Engineer: The target is a bacterial acyl-CoA thioesterase: MMDNNSNSYVTIELPVQWGDMDAAQHVNNTVYLRWIESARIQMFRKMQEGKLEFGKIIPILAWQDCKYIFPVTFPDQVIITVDVIELLEDRILCEGKIHSKKHERIVAISKTLLVAFDREESKKQQLPQKWTKSLTDFYGSSILK

The starting antibody Fv is: VH: QVQLQQPGTDLVKPGASVKLSCKASGYEVRISALHWVKQRPGQGLEWIGNIWLISGDPNQNEKFKNKATLTVDKSSSTAYMHLSSLTSEDSAVYYCAIRLQDNYYWGQGTTLTVSS VL: DIVMTQSQKFMSTSVGDRVSVTCKASQNVGNFLAWYQQKPGQSPKALIYSATKRHSGVPDRFTGSGSGTDFTLTISDVQSEDLTEYFCEQYNNLPLTFGGGTKLEIK

Structure prediction before any mutation:
Amino acid sequence: MMDNNSNSYVTIELPVQWGDMDAAQHVNNTVYLRWIESARIQMFRKMQEGKLEFGKIIPILAWQDCKYIFPVTFPDQVIITVDVIELLEDRILCEGKIHSKKHERIVAISKTLLVAFDREESKKQQLPQKWTKSLTDFYGSSILK
Amino acid sequence: QVQLQQPGTDLVKPGASVKLSCKASGYEVRISALHWVKQRPGQGLEWIGNIWLISGDPNQNEKFKNKATLTVDKSSSTAYMHLSSLTSEDSAVYYCAIRLQDNYYWGQGTTLTVSS
Amino acid sequence: DIVMTQSQKFMSTSVGDRVSVTCKASQNVGNFLAWYQQKPGQSPKALIYSATKRHSGVPDRFTGSGSGTDFTLTISDVQSEDLTEYFCEQYNNLPLTFGGGTKLEIK
């Protein structure tokens, strides 16, 4: 049996910019959320076979948290991972983790709840099969509950 | 958890080359830098360099630029250090190490003996 | 390269004592300083990171202090298993560099 959980669904690297820091001389907490968003966009691209196309059904963020574990400063680079930790027919719960390359440690963990939204009918929908297939192909069919 | 597997010993002749390995396993090891450290008998620790397992990007101590070459097989998370033109000064224990999640993991070391 | 100096190569102590191992950096390394313990024939074991923070599983009797250029590892209530060798390491700048080591011996 192949171990599909040895890698995260998405991994990206981003440089820390001087201007990401605020007056407290650490990266501002809102920047951490922007880093998580950048990784989440790559997750959508992967679920759509490399295309970032927003048609009738779009993913919307219903809820998000972030636990700030360690302060980041410039210069640094961060590695951001995103994985699905719960998959239902109508929602995806993701976990994002941010690692500092300079400090070689985790610096934040964020959970994000995503739902599918039909922007033409202005209502919540079941997740597109394309998205759930990509996730079950990666994690195995048992992730879908 | 994180485990680093190194061969225990290697015996080589002067002038030869050797390729030392360190296989990393465990959750999230791919996002770590793998460090190589040299320790001669009765002496301290000397940093050779590191390599990021996800990208293969190395950082190397200038002192070792003509001695050591660091590579990685990304699919197996196995790091390699190629040591060339071996002399008795290269006889040492070579450790690999990873820092992850407030923990620091060391391999058991490979004892390299360069002897005619 | 940043030179890390541990001026005492050997220190004598007794079980139950308090001992301090010092480490001096040739230039400011901030708090990017680690302490390691190494027993004969074994890999180094990390004790302290960020100059003052204990790794998980490290006993409270190990305390790191200092910043910038002057650093101290203090072992309170020395145990027999603590009578081994200790190294500092700076990781502020590449190349990473280690102190020469301090071996604790029984008095």

Analyst: All structures and effects here are computed predictions, with nothing measured in a lab.

Engineer: Numbering each chain sequentially, with H: and L: for the antibody and no prefix for the target, what does H:Y27I do? This CDR-H1 tyrosine only grazes Lys97.

Analyst: It is predicted to be neutral, so the starting design remains the reference. Isoleucine finds no lasting contact, while H:Gln101 gains a hydrogen bond to the Ile106 backbone. The tyrosine probably has little to lose in this setting.

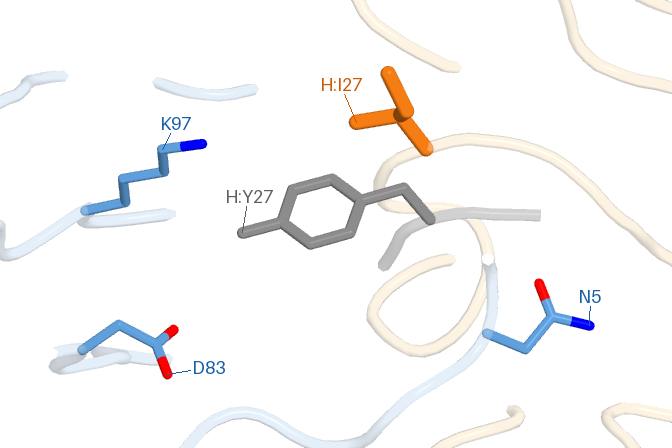
H:Y27I near Asp83 and Lys97, with the old side chain gray, the new one orange and target residues blue. In every panel, a dashed line is a polar contact in that particular model; some don't hold up in repeat predictions, and the text doesn't count them.

Engineer: In the same loop, H:Arg30 lies against Asn7 and hydrogen-bonds to it. What about H:R30Y?

Analyst: This mutant is predicted to strengthen binding and becomes the reference. Tyrosine still rests on Asn7 and hydrogen-bonds to Thr11 and to both the backbone and side chain of Ser8. H:Tyr27 also gains a hydrogen bond to Lys97. A rigid ring tipped with a hydroxyl seems well suited to these small polar residues.

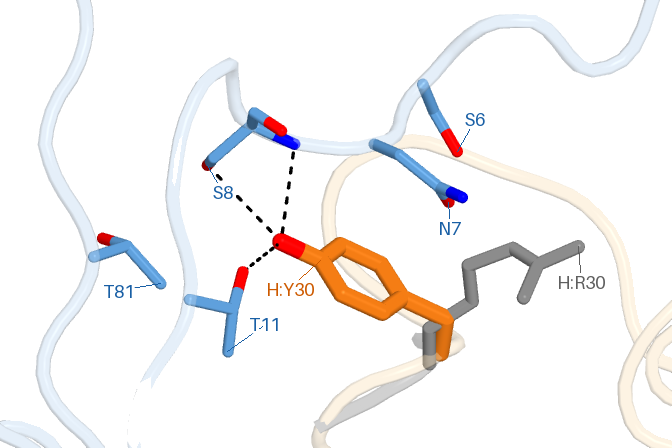
H:R30Y beside Asn7, Ser8 and Thr11.

Engineer: And H:Y30D, replacing that tyrosine at Asn7, Ser8 and Thr11?

Analyst: The predicted effect is strongly negative. Aspartate merely brushes Ser6, Asn7 and Ser8, and is probably too short to reproduce the packing and hydrogen bonds.

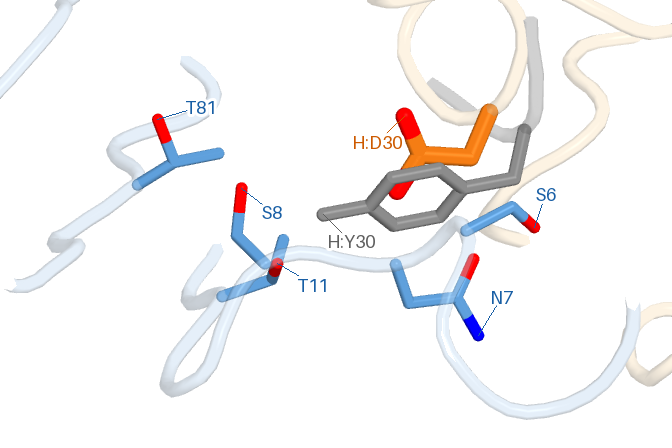
H:Y30D with Ser6, Asn7, Ser8 and Thr11.

Engineer: H:Ile31 sits against Ile79 and His99, on the target's strands. How does H:I31Y fare?

Analyst: It is predicted to be highly deleterious. Tyrosine keeps His99 but loses Ile79, the antibody shifts, and hydrogen bonds from H:Tyr27 to Lys97 and H:Tyr30 to Ser8 disappear. The ring may be too bulky here.

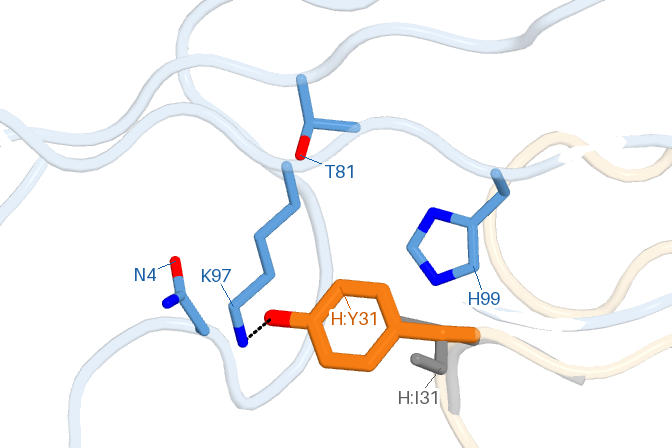
H:I31Y near Thr81 and His99, with the old binder laid onto the new pose.

Engineer: In CDR-H3, H:Arg99 forms a salt bridge with Glu104. What happens with H:R99M?

Analyst: It is predicted to weaken binding greatly. The mutant cannot be placed reliably on the target, so its contacts are unknown. Methionine is uncharged, which suggests that the salt bridge is an important anchor.

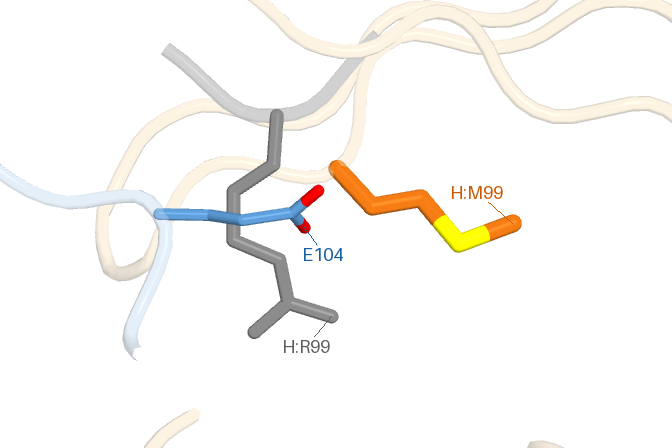
H:R99M by Glu104, with the mutant laid onto the earlier design's pose.

Engineer: In CDR-H1, H:Glu28 forms a salt bridge with Lys97. What happens with H:E28Q?

Analyst: The predicted effect is positive, making this the new reference. Glutamine trades the salt bridge for hydrogen bonds to Ser8 and Thr81. H:Tyr30 loses its bond to the Ser8 side chain, and H:Asp57 no longer sits close to the like-charged Glu13. The amide's two hydroxyl partners, perhaps with that reduced repulsion, appear to outweigh the losses.

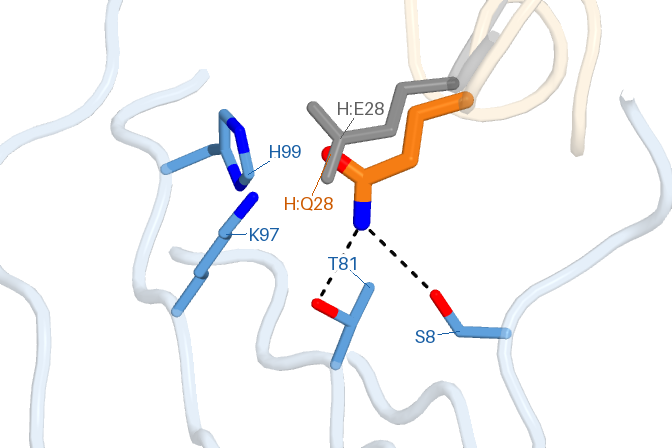
H:E28Q among Ser8, Thr81 and Lys97.

Engineer: H:Tyr30 now lies against Asn7 and Thr11, hydrogen-bonding to Thr11 and the Ser8 backbone. What does H:Y30P do?

Analyst: It is predicted to be strongly deleterious. Proline only skims Ser6 and Asn7, and the pose moves. H:Gln28 loses both hydrogen bonds, H:Ile31 leaves Thr81, and H:Asp57 approaches Glu13 again. New packing of H:Gln101 against Arg105 and Ile106 does not compensate. Besides removing the aromatic ring and hydroxyl, proline may distort the loop.

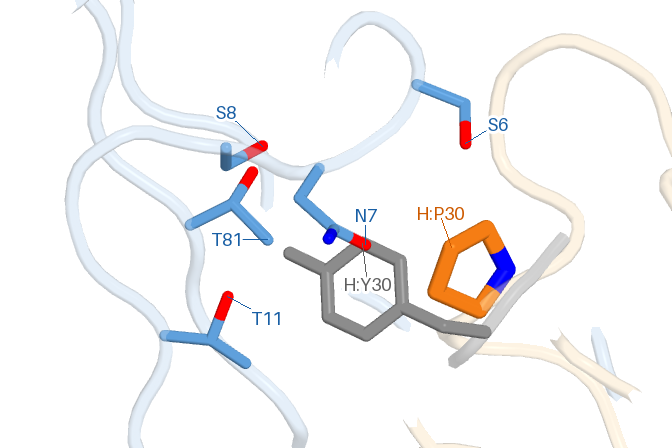
H:Y30P with Ser6, Asn7, Ser8 and Thr11.

Engineer: What about H:I31L, where the isoleucine touches Ile79, Thr81 and His99?

Analyst: That is predicted to weaken binding. Leucine retains Thr81 and His99 but misses Ile79, and H:Gln28 loses its bond to Thr81. The two side chains are the same size, so the position of the branch probably matters.

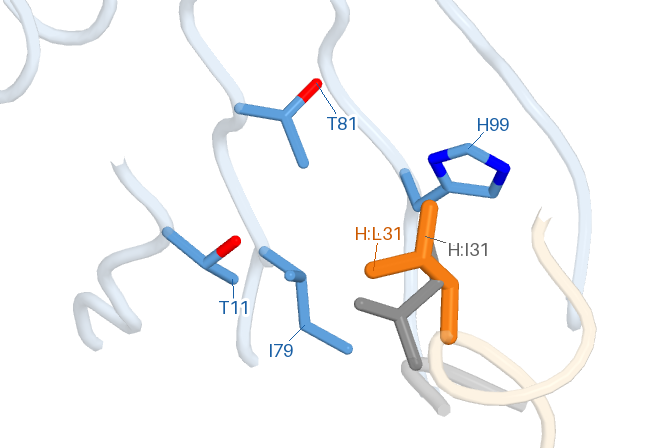
H:I31L beside Ile79, Thr81 and His99.

Engineer: H:Gly26, in CDR-H1, has no persistent contact with the target. How does H:G26L come out?

Analyst: A large negative effect is predicted. Leucine has no stable partner either, but the antibody shifts, and H:Tyr27 and H:Gln28 lose their hydrogen bonds. Glycine may allow a backbone shape that positions those neighbours.

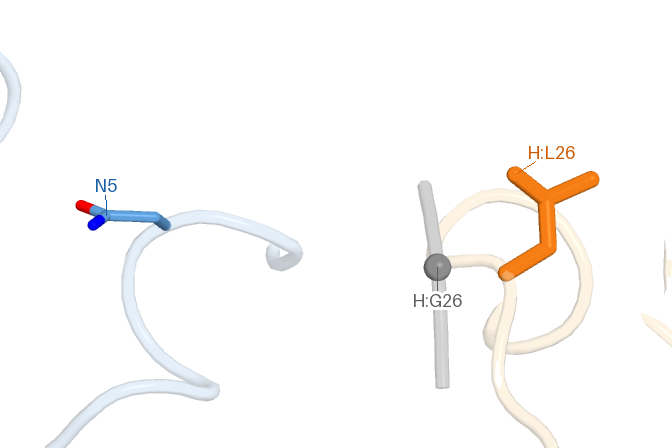
H:G26L near Asn5.

Engineer: And H:Y30H, at the tyrosine that meets Asn7, Ser8 and Thr11?

Analyst: This mutant is predicted to weaken binding sharply. Histidine keeps the packing and hydrogen bond with Thr11 but loses Asn7 and Ser8. Its smaller ring apparently cannot span the target's loop and strand as tyrosine does.

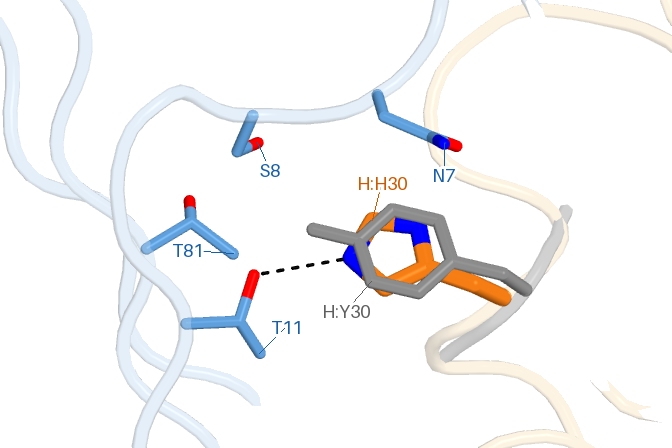
H:Y30H beside Asn7, Ser8 and Thr11.

Engineer: H:Gln28 hydrogen-bonds to Ser8 and Thr81. What does H:Q28D give?

Analyst: It is predicted to be very deleterious. Aspartate makes only a backbone-to-backbone hydrogen bond with Ser6, and H:Ile31 loses Thr81. Both acids do worse than glutamine here, perhaps because their charged side chains cannot donate hydrogen bonds, and aspartate also has less reach.

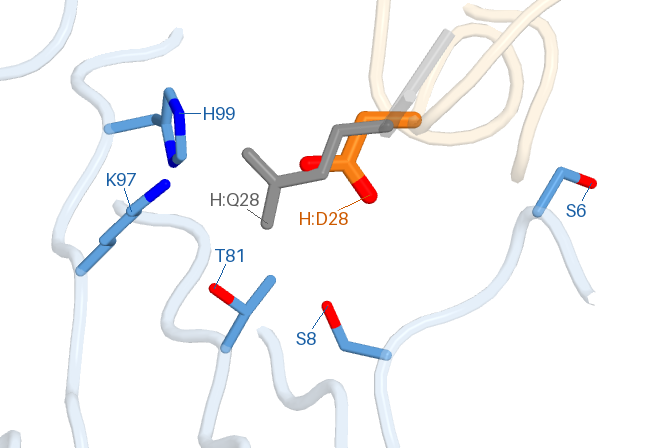
H:Q28D with Ser6, Ser8 and Thr81.

Engineer: In CDR-L1, L:Phe32 rests against Phe70 and His103, both in target loops. What about L:F32L?

Analyst: The predicted effect is neutral, and the reference stays. Leucine hardly reaches His103 and loses Phe70, while the bond from H:Tyr27 to Lys97 also goes. This aromatic packing seems to contribute little.

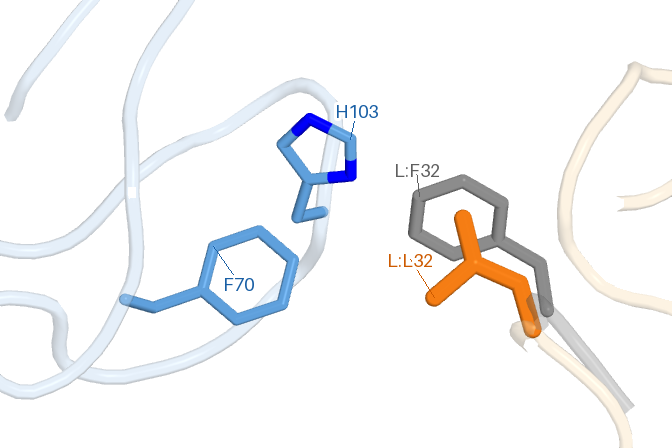
L:F32L near Phe70 and His103.

Engineer: And L:F32W, facing the same two residues?

Analyst: It too is predicted to be neutral and is not kept. Tryptophan contacts both Phe70 and His103, and H:Tyr27 again loses its bond. The site appears to accommodate a larger ring without rewarding it.

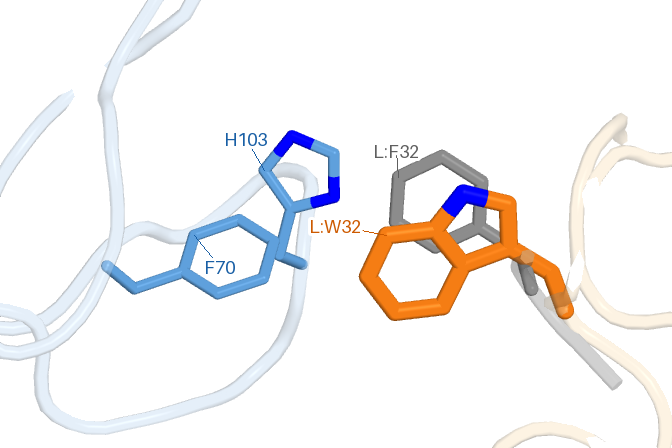
L:F32W near Phe70 and His103.

Engineer: H:Asp102, in CDR-H3, makes a salt bridge with Arg105. How does H:D102I fare?

Analyst: Predicted binding is about unchanged, so aspartate stays. Isoleucine leans against Arg105, and that packing may make up for the lost charge pair.

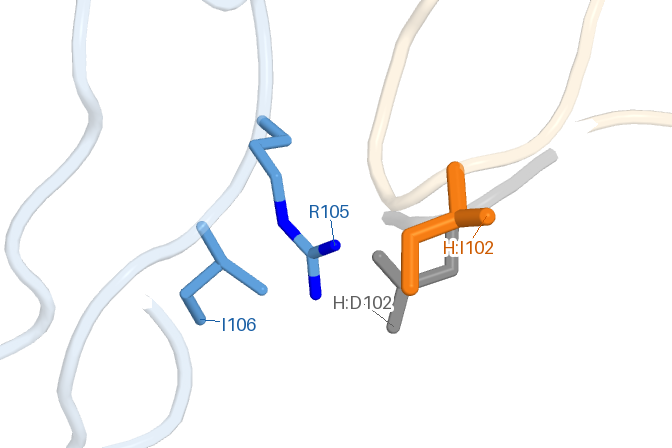
H:D102I beside Arg105 and Ile106.

Engineer: What does H:I31T do, at the isoleucine that touches Ile79, Thr81 and His99?

Analyst: The predicted effect is strongly negative. Threonine contacts His99 and hydrogen-bonds to it, but the pose shifts and H:Gln28 loses both bonds, although H:Tyr30 regains one to Ser8. Tyrosine, leucine and threonine all lose Ile79, which suggests that isoleucine's nonpolar fit there helps seat the loop.

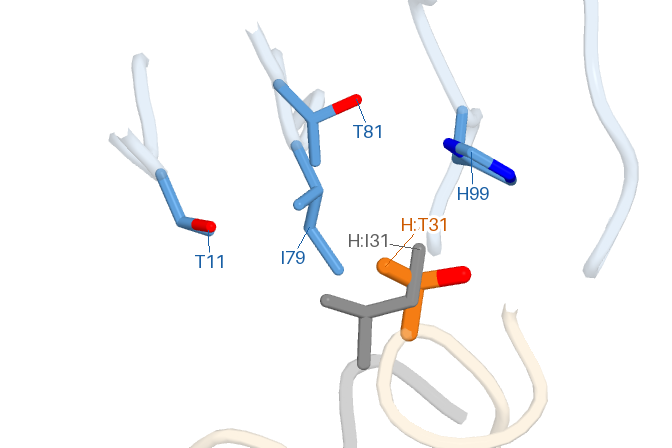
H:I31T with Ile79, Thr81 and His99.

Engineer: What about H:Y27I on the current reference, where H:Tyr27 hydrogen-bonds to Lys97?

Analyst: This time it is predicted to be deleterious. Isoleucine just grazes Ser6, H:Gln28 loses its bond to Ser8, and H:Ile31 leaves Thr81. The light-chain mutants lose the Lys97 bond without evident cost, so the likelier cause is a disturbance of the remodelled loop. The effect of a substitution can depend on its neighbours.

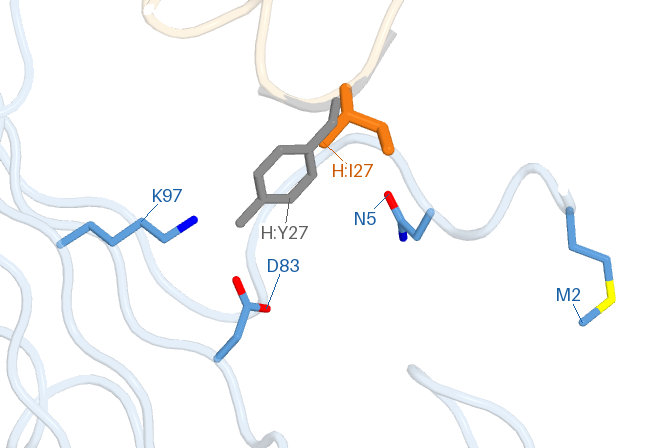
H:Y27I near Asn5, Asp83 and Lys97.

Engineer: H:Gln101, in CDR-H3, has no regular target partner in the reference. What does H:Q101D do?

Analyst: It is predicted to be beneficial and is carried forward. Aspartate hydrogen-bonds to His99, although H:Ile31 loses its contact with Thr81. The short carboxylate side chain is probably well placed to accept a bond from the histidine ring.

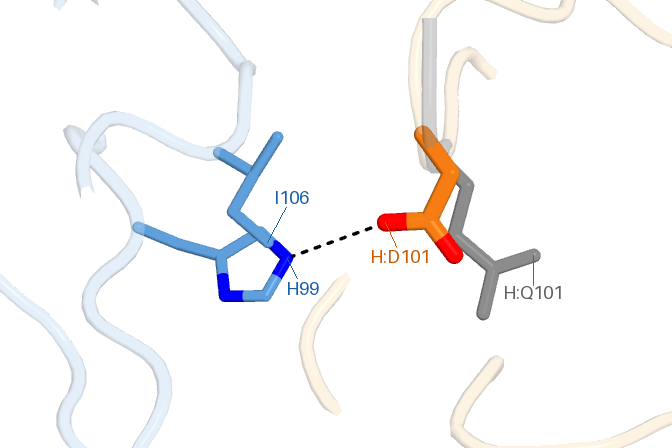
H:Q101D beside His99 and Ile106.

Engineer: Which design is best overall?

Analyst: The one carrying H:E28Q/H:R30Y/H:Q101D. Together, these substitutions are predicted to strengthen binding greatly over the start, and the interface is modelled with confidence.

Its sequence is: VH: QVQLQQPGTDLVKPGASVKLSCKASGYQVYISALHWVKQRPGQGLEWIGNIWLISGDPNQNEKFKNKATLTVDKSSSTAYMHLSSLTSEDSAVYYCAIRLDDNYYWGQGTTLTVSS VL: DIVMTQSQKFMSTSVGDRVSVTCKASQNVGNFLAWYQQKPGQSPKALIYSATKRHSGVPDRFTGSGSGTDFTLTISDVQSEDLTEYFCEQYNNLPLTFGGGTKLEIK

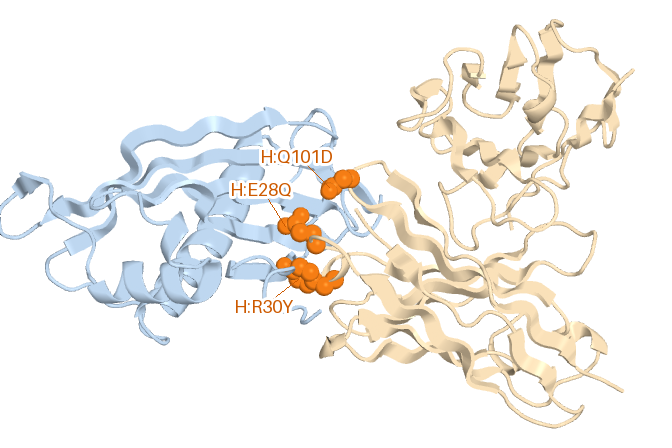
The whole final complex, with the target pale blue, the binder pale orange and the side chains of H:E28Q/H:R30Y/H:Q101D as orange spheres.

Engineer: What does this target want from a binder?

Analyst: The predictions favor a closely fitted CDR-H1. That means a neutral amide at H:Gln28 for Ser8 and Thr81, a long hydroxyl-bearing ring at H:Tyr30 for Asn7, Ser8 and Thr11, and a nonpolar, beta-branched H:Ile31 against Ile79 and His99. In CDR-H3, they favor a positive H:Arg99 for Glu104 and a short hydrogen-bond acceptor, H:Asp101, for His99.

H:His35 hydrogen-bonds to Glu104, H:Trp52 lies against Ile79, Lys101 and Glu104, and H:Ile54 meets Thr11, but no mutant tests their importance. L:Phe32 and H:Asp102 tolerate the substitutions tried.

The predictions argue against acids at H:28, small side chains or proline at H:30, a change of shape or polarity at H:31, and loss of the charge at H:99. They also favor keeping H:Gly26 and H:Tyr27, which may hold the contacting loop in shape.